# Designing a nanobody against a DUF1905 protein

The target is a bacterial DUF1905 domain-containing protein.

Target sequence: MNNKTYEFIAEIKKVPDIDGAYIEFPYDIKQEFGKGRVKVSATFNGESYNGSLVNMGLKNEDGSICYIIGIRKDIRQKINKQVGEKIKVTIKERE

Starting nanobody, numbered sequentially along the chain: EVQLVESGGGVVQPGGSLRLSCVASRIIVSIRAMAWYRQTPGNQRDWLATIYVGDYTDYADSVKGRFTVSRDNAKNTVYLQMNSLRPEDTALYYCRDLPRGYWGQGTLVTVSS

A model of the two together, with the target as the first chain:
């Protein structure tokens, strides 16, 4: 298990045509964790959220896999942030 | 143009089972996250299940343990196996391509005695 904490600023992105949203993870999770899916403890502007880093089928500009984590509507409401806005994200692997 | 075609809906008794199919054209389901939703009249579409690249799956609490999402890459098809069906599962069921947001036309499931 990787004991590293990742901290970055990210834009809340929309899942098209529904009330779903996600954050892009700016690192390669295979390289960082040795896995194609990672369970994580996250914070979004300090608000705690347990989720997973996953491959939704998106690519970065360089053609590499763009991994994402979903951000639920209730979390977006608690931090008063909407799609298109930037938030401070922390991510740490969990069991 | 991308098309998603759902089938397998019908009328079943409570406790019954159905398997829904979603056949895709002009996208490859094995390299995209695919999801199932359902909708009752006058309400938003509710997320049920997602299958991610690498065959990792996730489920809404209301269906976890009863529904299973899977795919057959050779047939370019996504499935939703629904077991232990309840009257509240009555809805129009849609599959969805998550990266671009394409929807199918839906297939109706009615659970009634």
């Amino acid at each position: 298990m990787n004991n590293k904490t990742y901290e970055f600023i990210a834009e809340i992105k929309k899942v098209p045509d529904i009330d779903g949203a996600y954050i892009e993870f700016p690192y390669d999770i295979k390289q960082e964790f040795g896995k194609g899916r990672v369970k994580v403890s996250a914070t979004f502007n300090g608000e705690s959220y347990n989720g997973s880093l996953v491959n939704m089928g998106l690519k970065n500009e360089d053609g590499s896999i763009c991994y994402i984590i979903g951000i639920r509507k209730d979390i977006r409401q608690k931090i008063n942030k909407q799609v298109g806005e930037k938030i401070k994200v922390t991510i740490k692997e969990r069991e | 143009e991308v098309q998603l075609v759902e089938s397998g809906g019908g009328v079943v008794q409570p406790g019954g089972s159905l398997r829904l199919s979603c056949v895709a054209s002009r996208i490859i389901v094995s390299i995209r996250a695919m999801a199932w939703y359902r909708q009752t009249p006058g309400n938003q579409r509710d997320w049920l299940a997602t299958i991610y690249v690498g065959d990792y799956t996730d489920y809404a609490d209301s269906v976890k343990g009863r529904f299973t999402v899977s795919r057959d890459n050779a047939k370019n098809t996504v499935y939703l196996q629904m077991n232990s069906l309840r009257p509240e599962d009555t809805a129009l069921y849609y599959c969805r391509d998550l990266p671009r947001g394409y929807w199918g036309q839906g297939t109706l499931v009615t659970v009634s005695s």

All structures and outcomes here come from computational prediction, and real binding may differ.

## The CDR1 edge

The first variant combined S30->E and I31->K in the binder's CDR1, and was predicted to bind better than the starting design. Neither serine nor glutamate at position 30 made a steady contact, and K31 only grazed the target's G57, as isoleucine had. The contacts did not explain the gain. Both replacements were carried into the running best.

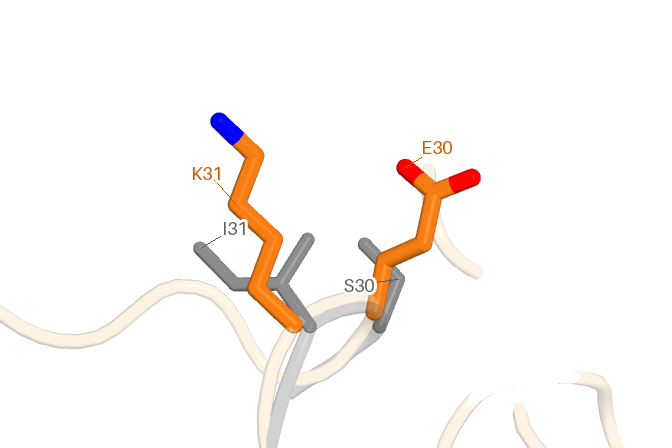
The binder's S30->E and I31->K, with old side chains gray and new ones orange; target residues, blue in these close-ups, are too distant to appear here. Throughout, dashed lines are the polar contacts of just the one model drawn; the text counts only contacts that most of the models share.

## Along the target's V54–M56 stretch and P16 loop

With Y52->H in CDR2 and G101->N in CDR3, the predicted interface was far worse than that of the running best. The binder's Y52 had rested against the target's V54, while G101 had brushed the target's P16 and D17. The variant could not be placed reliably on the target. A smaller, more polar ring may cover valine poorly, but either replacement could have been responsible.

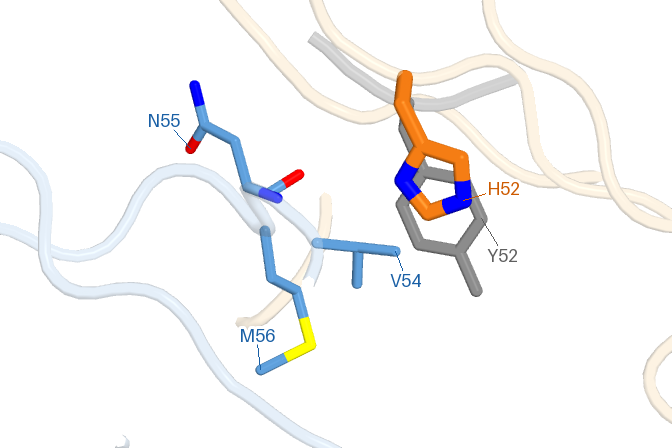
The binder's Y52->H beside target residues V54, N55 and M56.

Compared with the running best, the binder carrying R96->S and G101->D, both in CDR3, showed a large loss of predicted affinity. R96 had hydrogen-bonded to the backbone of the target's P16 and leaned on its I18. No dependable binding pose emerged. Serine is probably too short to make that bond, and aspartate could repel the target's D17.

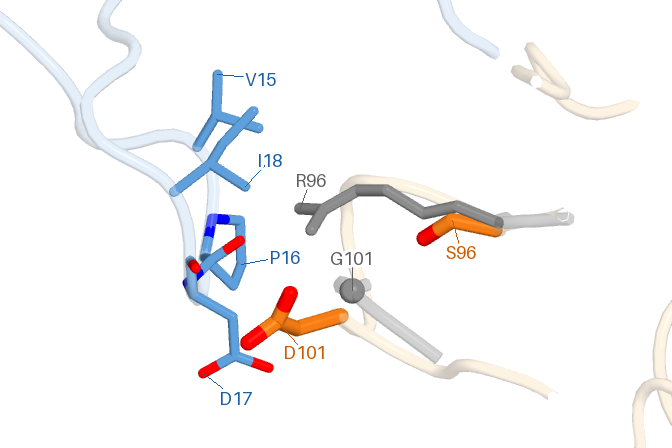
R96->S and G101->D laid onto the earlier design's pose, with target residues V15, P16, D17 and I18.

The model said that Y52->R with R96->L greatly weakened the interface. The binder's position became uncertain, so no new contacts could be read. The pair put a charge where tyrosine had covered the target's V54, and left position 96 with a side chain unable to hydrogen-bond to the target's P16.

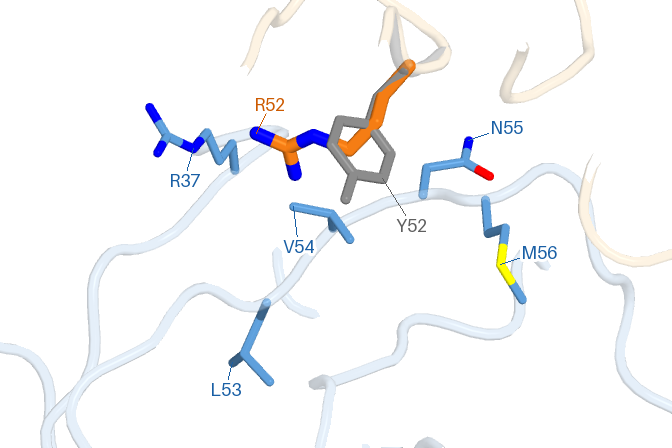
Y52->R laid onto the earlier design's pose, with target residues R37, L53, V54, N55 and M56.

Carrying A33->S and Y52->M, the binder was severely impaired in predicted binding. A33, in CDR1, had nestled against the target's M56 and shared a backbone-to-backbone hydrogen bond with it. The model found no convincing arrangement for this variant. Serine added polarity beside a greasy methionine, while M52 gave up the flat ring that had met the target's V54; either might have mattered.

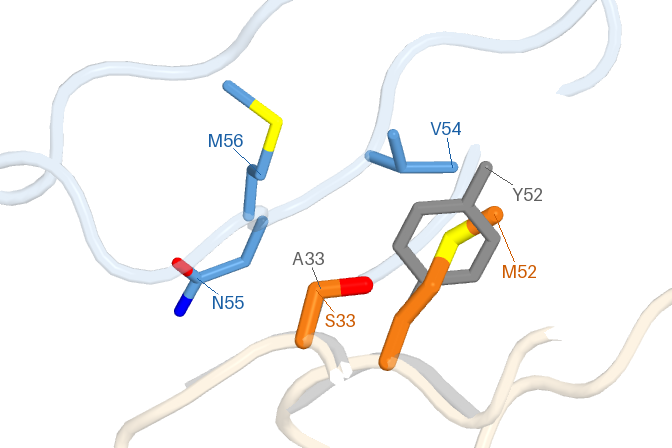
A33->S and Y52->M laid onto the earlier design's pose, with target residues V54, N55 and M56.

For A33->Q with G101->N, the computed verdict was a large loss, and the pose was again unresolved. Both replacements put polar amides where very small residues had faced the target. Glutamine may have crowded the target's M56, though its effect could not be separated from that of asparagine.

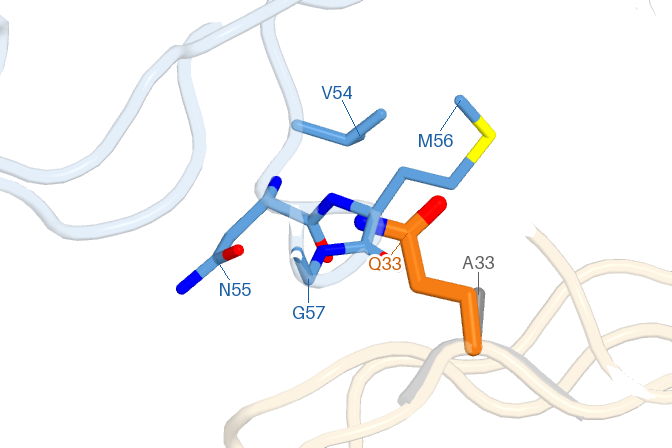
A33->Q laid onto the earlier design's pose, with target residues V54, N55, M56 and G57.

On its own, V53->W in CDR2 was predicted to make the binder bind far worse. V53 had lain against the target's N55, their backbones joined by a hydrogen bond, and with tryptophan no trustworthy complex formed in the model. Backbone pairing needs two chains to approach closely, which a bulky ring may have prevented. The running best still held only the replacements at 30 and 31.

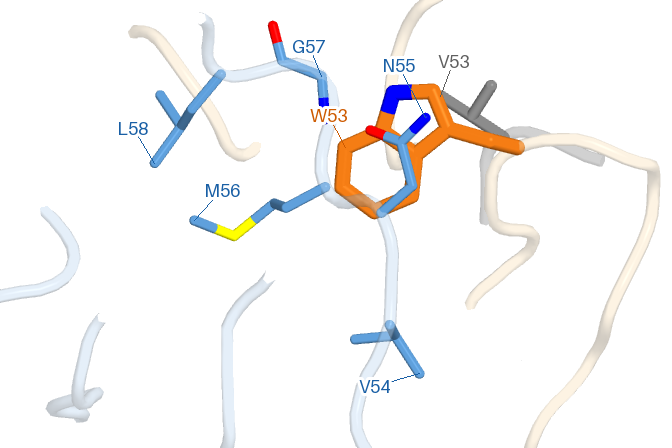
V53->W laid onto the earlier design's pose, with target residues V54, N55, M56, G57 and L58.

## Small side chains at the rim and the backbone pairing

With R32->T in CDR1 and G101->A in CDR3, the predicted interface was far better than that of the running best. Where the binder's G101 had only skimmed the target's P16 and D17, A101 packed against both. R32 had lightly touched the target's M56, and T32 was similarly light on M56 and G57. Elsewhere, the binder's L98 gained contact with the target's V15, while R96 lost its packing against I18.

Alanine's methyl group plausibly filled a small gap and steadied the loop, although threonine may have contributed too. Both replacements joined the running best.

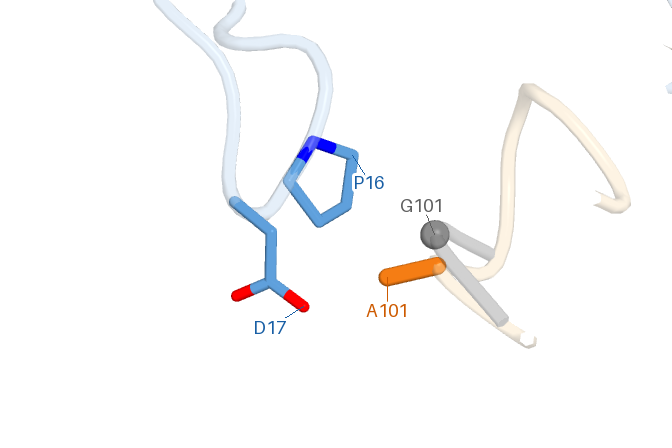
The binder's G101->A beside target residues P16 and D17.

Against this new running best, the binder carrying V53->S showed a large drop in predicted affinity. Valine's packing and backbone bond with the target's N55 gave way to an uncertain pose. Since serine is small, bulk could not be the whole story at this position. Valine's branched, nonpolar side chain may both fit the surface and favor the extended backbone needed for pairing.

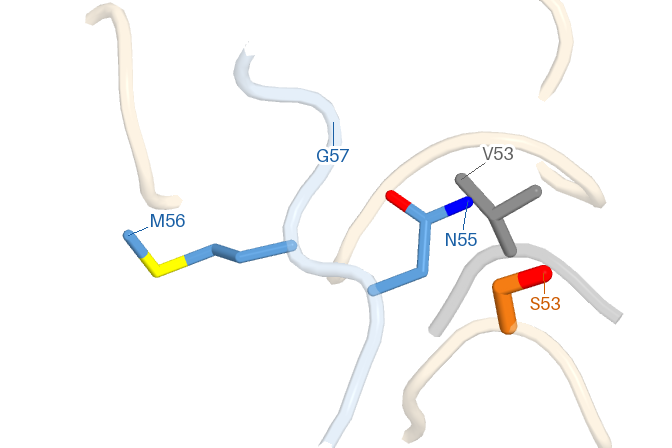
The binder's V53->S beside target residues N55, M56 and G57.

According to the model, V53->H also weakened the interface greatly, leaving no reliable placement against the target's N55. Large, small and polar aromatic substitutes had now each fared badly alone. The likely lesson was that even a backbone hydrogen bond depends on the shape of the side chain behind it.

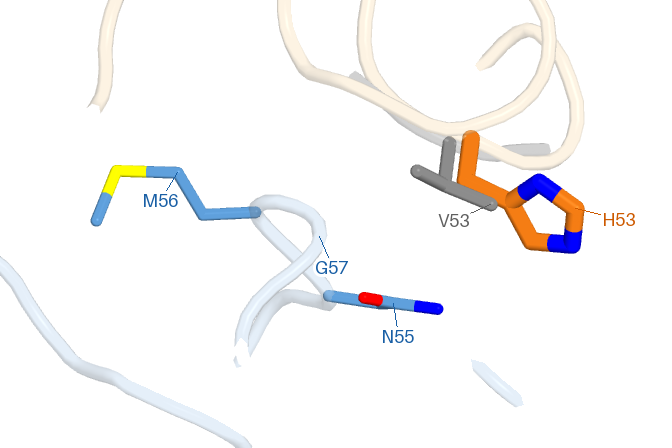
The binder's V53->H beside target residues N55, M56 and G57.

## The target's R37 and the CDR3 contacts

Carrying Y56->E in CDR2 and P99->I in CDR3, the binder was heavily impaired in predicted binding. E56 still lay against the target's R37, as tyrosine had, but no salt bridge appeared despite the opposite charges. I99 kept proline's contact with the target's M56 and added G57 and L58, while the binder's L98 lost the target's V15. The broader contact may not have made up for losing tyrosine's ring or proline's rigidity.

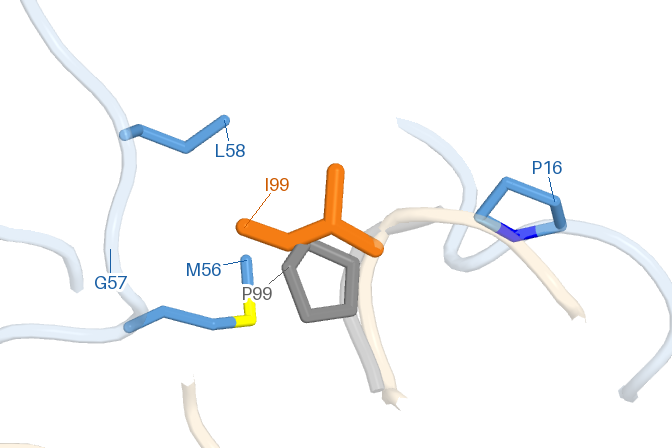
The binder's P99->I beside target residues P16, M56, G57 and L58.

The computed verdict on Y52->F with L98->P was a large loss. The binder's L98, in CDR3, had bridged the target's V15 and M56, and the variant had no well-defined pose. Phenylalanine removed only a hydroxyl from the ring beside the target's V54, whereas proline shortened a hydrophobic side chain and constrained the backbone. That made proline the more natural suspect, though it was not tested alone.

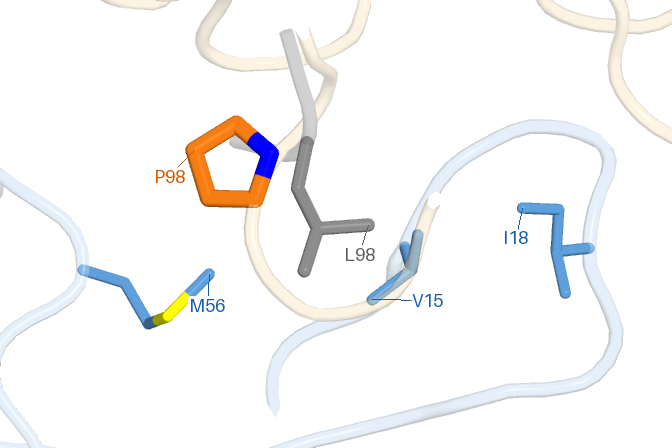
The binder's L98->P beside target residues V15, I18 and M56.

Alone, Y56->R was expected to make the binder bind far worse. Arginine kept tyrosine's contact with the target's R37 and added both packing and a hydrogen bond with the target's S52. However, it also brought two positive charges close together, and repulsion probably outweighed the new bond. As glutamate had appeared in a poor variant too, the neutral aromatic ring itself may be what suits this spot.

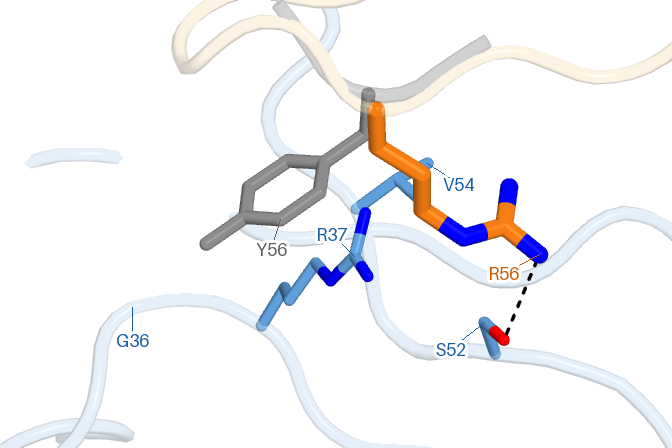
The binder's Y56->R beside target residues G36, R37, S52 and V54.

With Y52->H and A101->L, the modelled interface fell far below that of the running best, and the binder's placement was doubtful. Leucine may have been too big for the spot where alanine met the target's P16 and D17. Yet histidine at 52, replacing the tyrosine against the target's V54, had already featured in one large loss, so leucine could not be singled out.

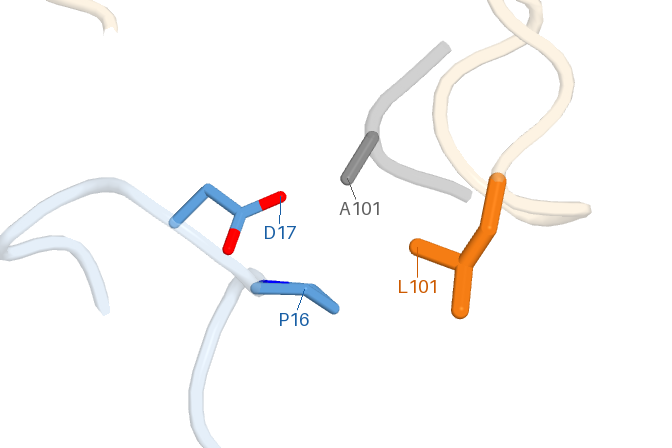
The binder's A101->L beside target residues P16 and D17.

Relative to the running best, the binder carrying R96->L and P99->L showed a large loss of predicted affinity. L96 gave up arginine's hydrogen bond to the target's P16 backbone and only grazed I18. L99 met the target's L58 instead of M56, and the binder's L98 lost M56 as well. CDR3 seemed to have surrendered both its polar anchor and its hold on the methionine.

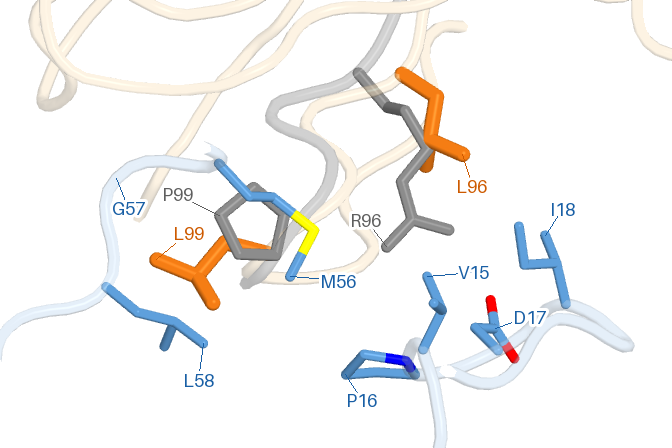
The binder's R96->L and P99->L, with target residues V15, P16, D17, I18, M56, G57 and L58.

The model said that D58->Y, in CDR2, strengthened the interface. Aspartate had made no lasting contact, whereas tyrosine hydrogen-bonded to the target's R37 and S52. Its greater length probably brought a neutral polar group within reach of both. The binder's T32 also gained a hydrogen bond to the target's M56 backbone, and Y52 gained packing against M56, although L98 lost the target's V15. This variant became the running best.

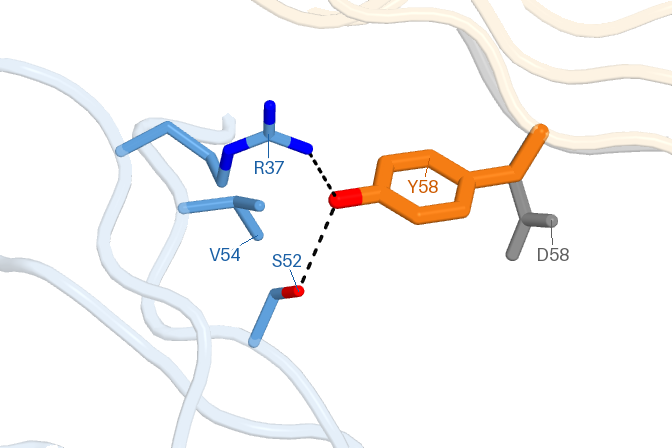
The binder's D58->Y beside target residues R37, S52 and V54.

## The whole interface

The best design overall carried S30->E, I31->K, R32->T, D58->Y and G101->A. It was predicted to bind far better than the start, with a confidently modelled interface.

Final sequence: EVQLVESGGGVVQPGGSLRLSCVASRIIVEKTAMAWYRQTPGNQRDWLATIYVGDYTYYADSVKGRFTVSRDNAKNTVYLQMNSLRPEDTALYYCRDLPRAYWGQGTLVTVSS

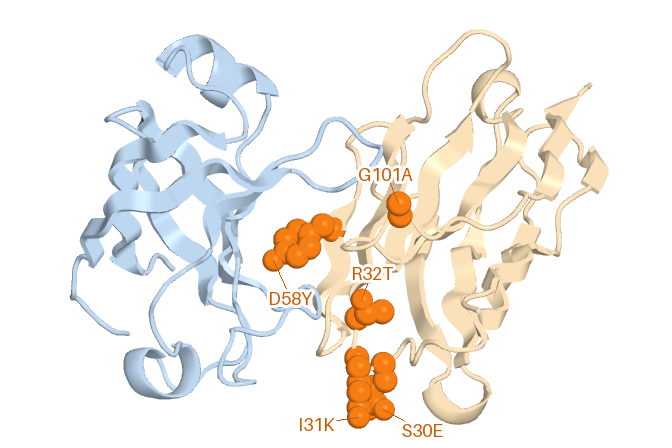
The final complex, with the target pale blue, the binder pale orange and the side chains that differ from the start as orange spheres.

The predictions favor a binder built around the target's V54–M56 stretch. The binder's A33 and V53 pair with the backbone at M56 and N55, T32 adds a hydrogen bond, and Y52, L98 and P99 surround the methionine. Compact, nonpolar side chains appear to suit 33 and 53, with an aromatic at 52. The evidence is firmest for valine at 53, since 33, 52, 98 and 99 were only changed in pairs.

At the target's P16–I18 loop, the predictions favor the binder's R96 for reaching the backbone, a small alanine at 101, and framework residues Y37 and W103 against I18. Near the target's R37 and S52, they favor neutral tyrosines at binder positions 56 and 58, one to pack and one to hydrogen-bond.

They argue against placing a positive charge beside the target's R37, putting bulky or polar side chains at binder position 53, and trading away the binder's R96 bond or CDR3's hold on the target's M56 for new contacts at the edge.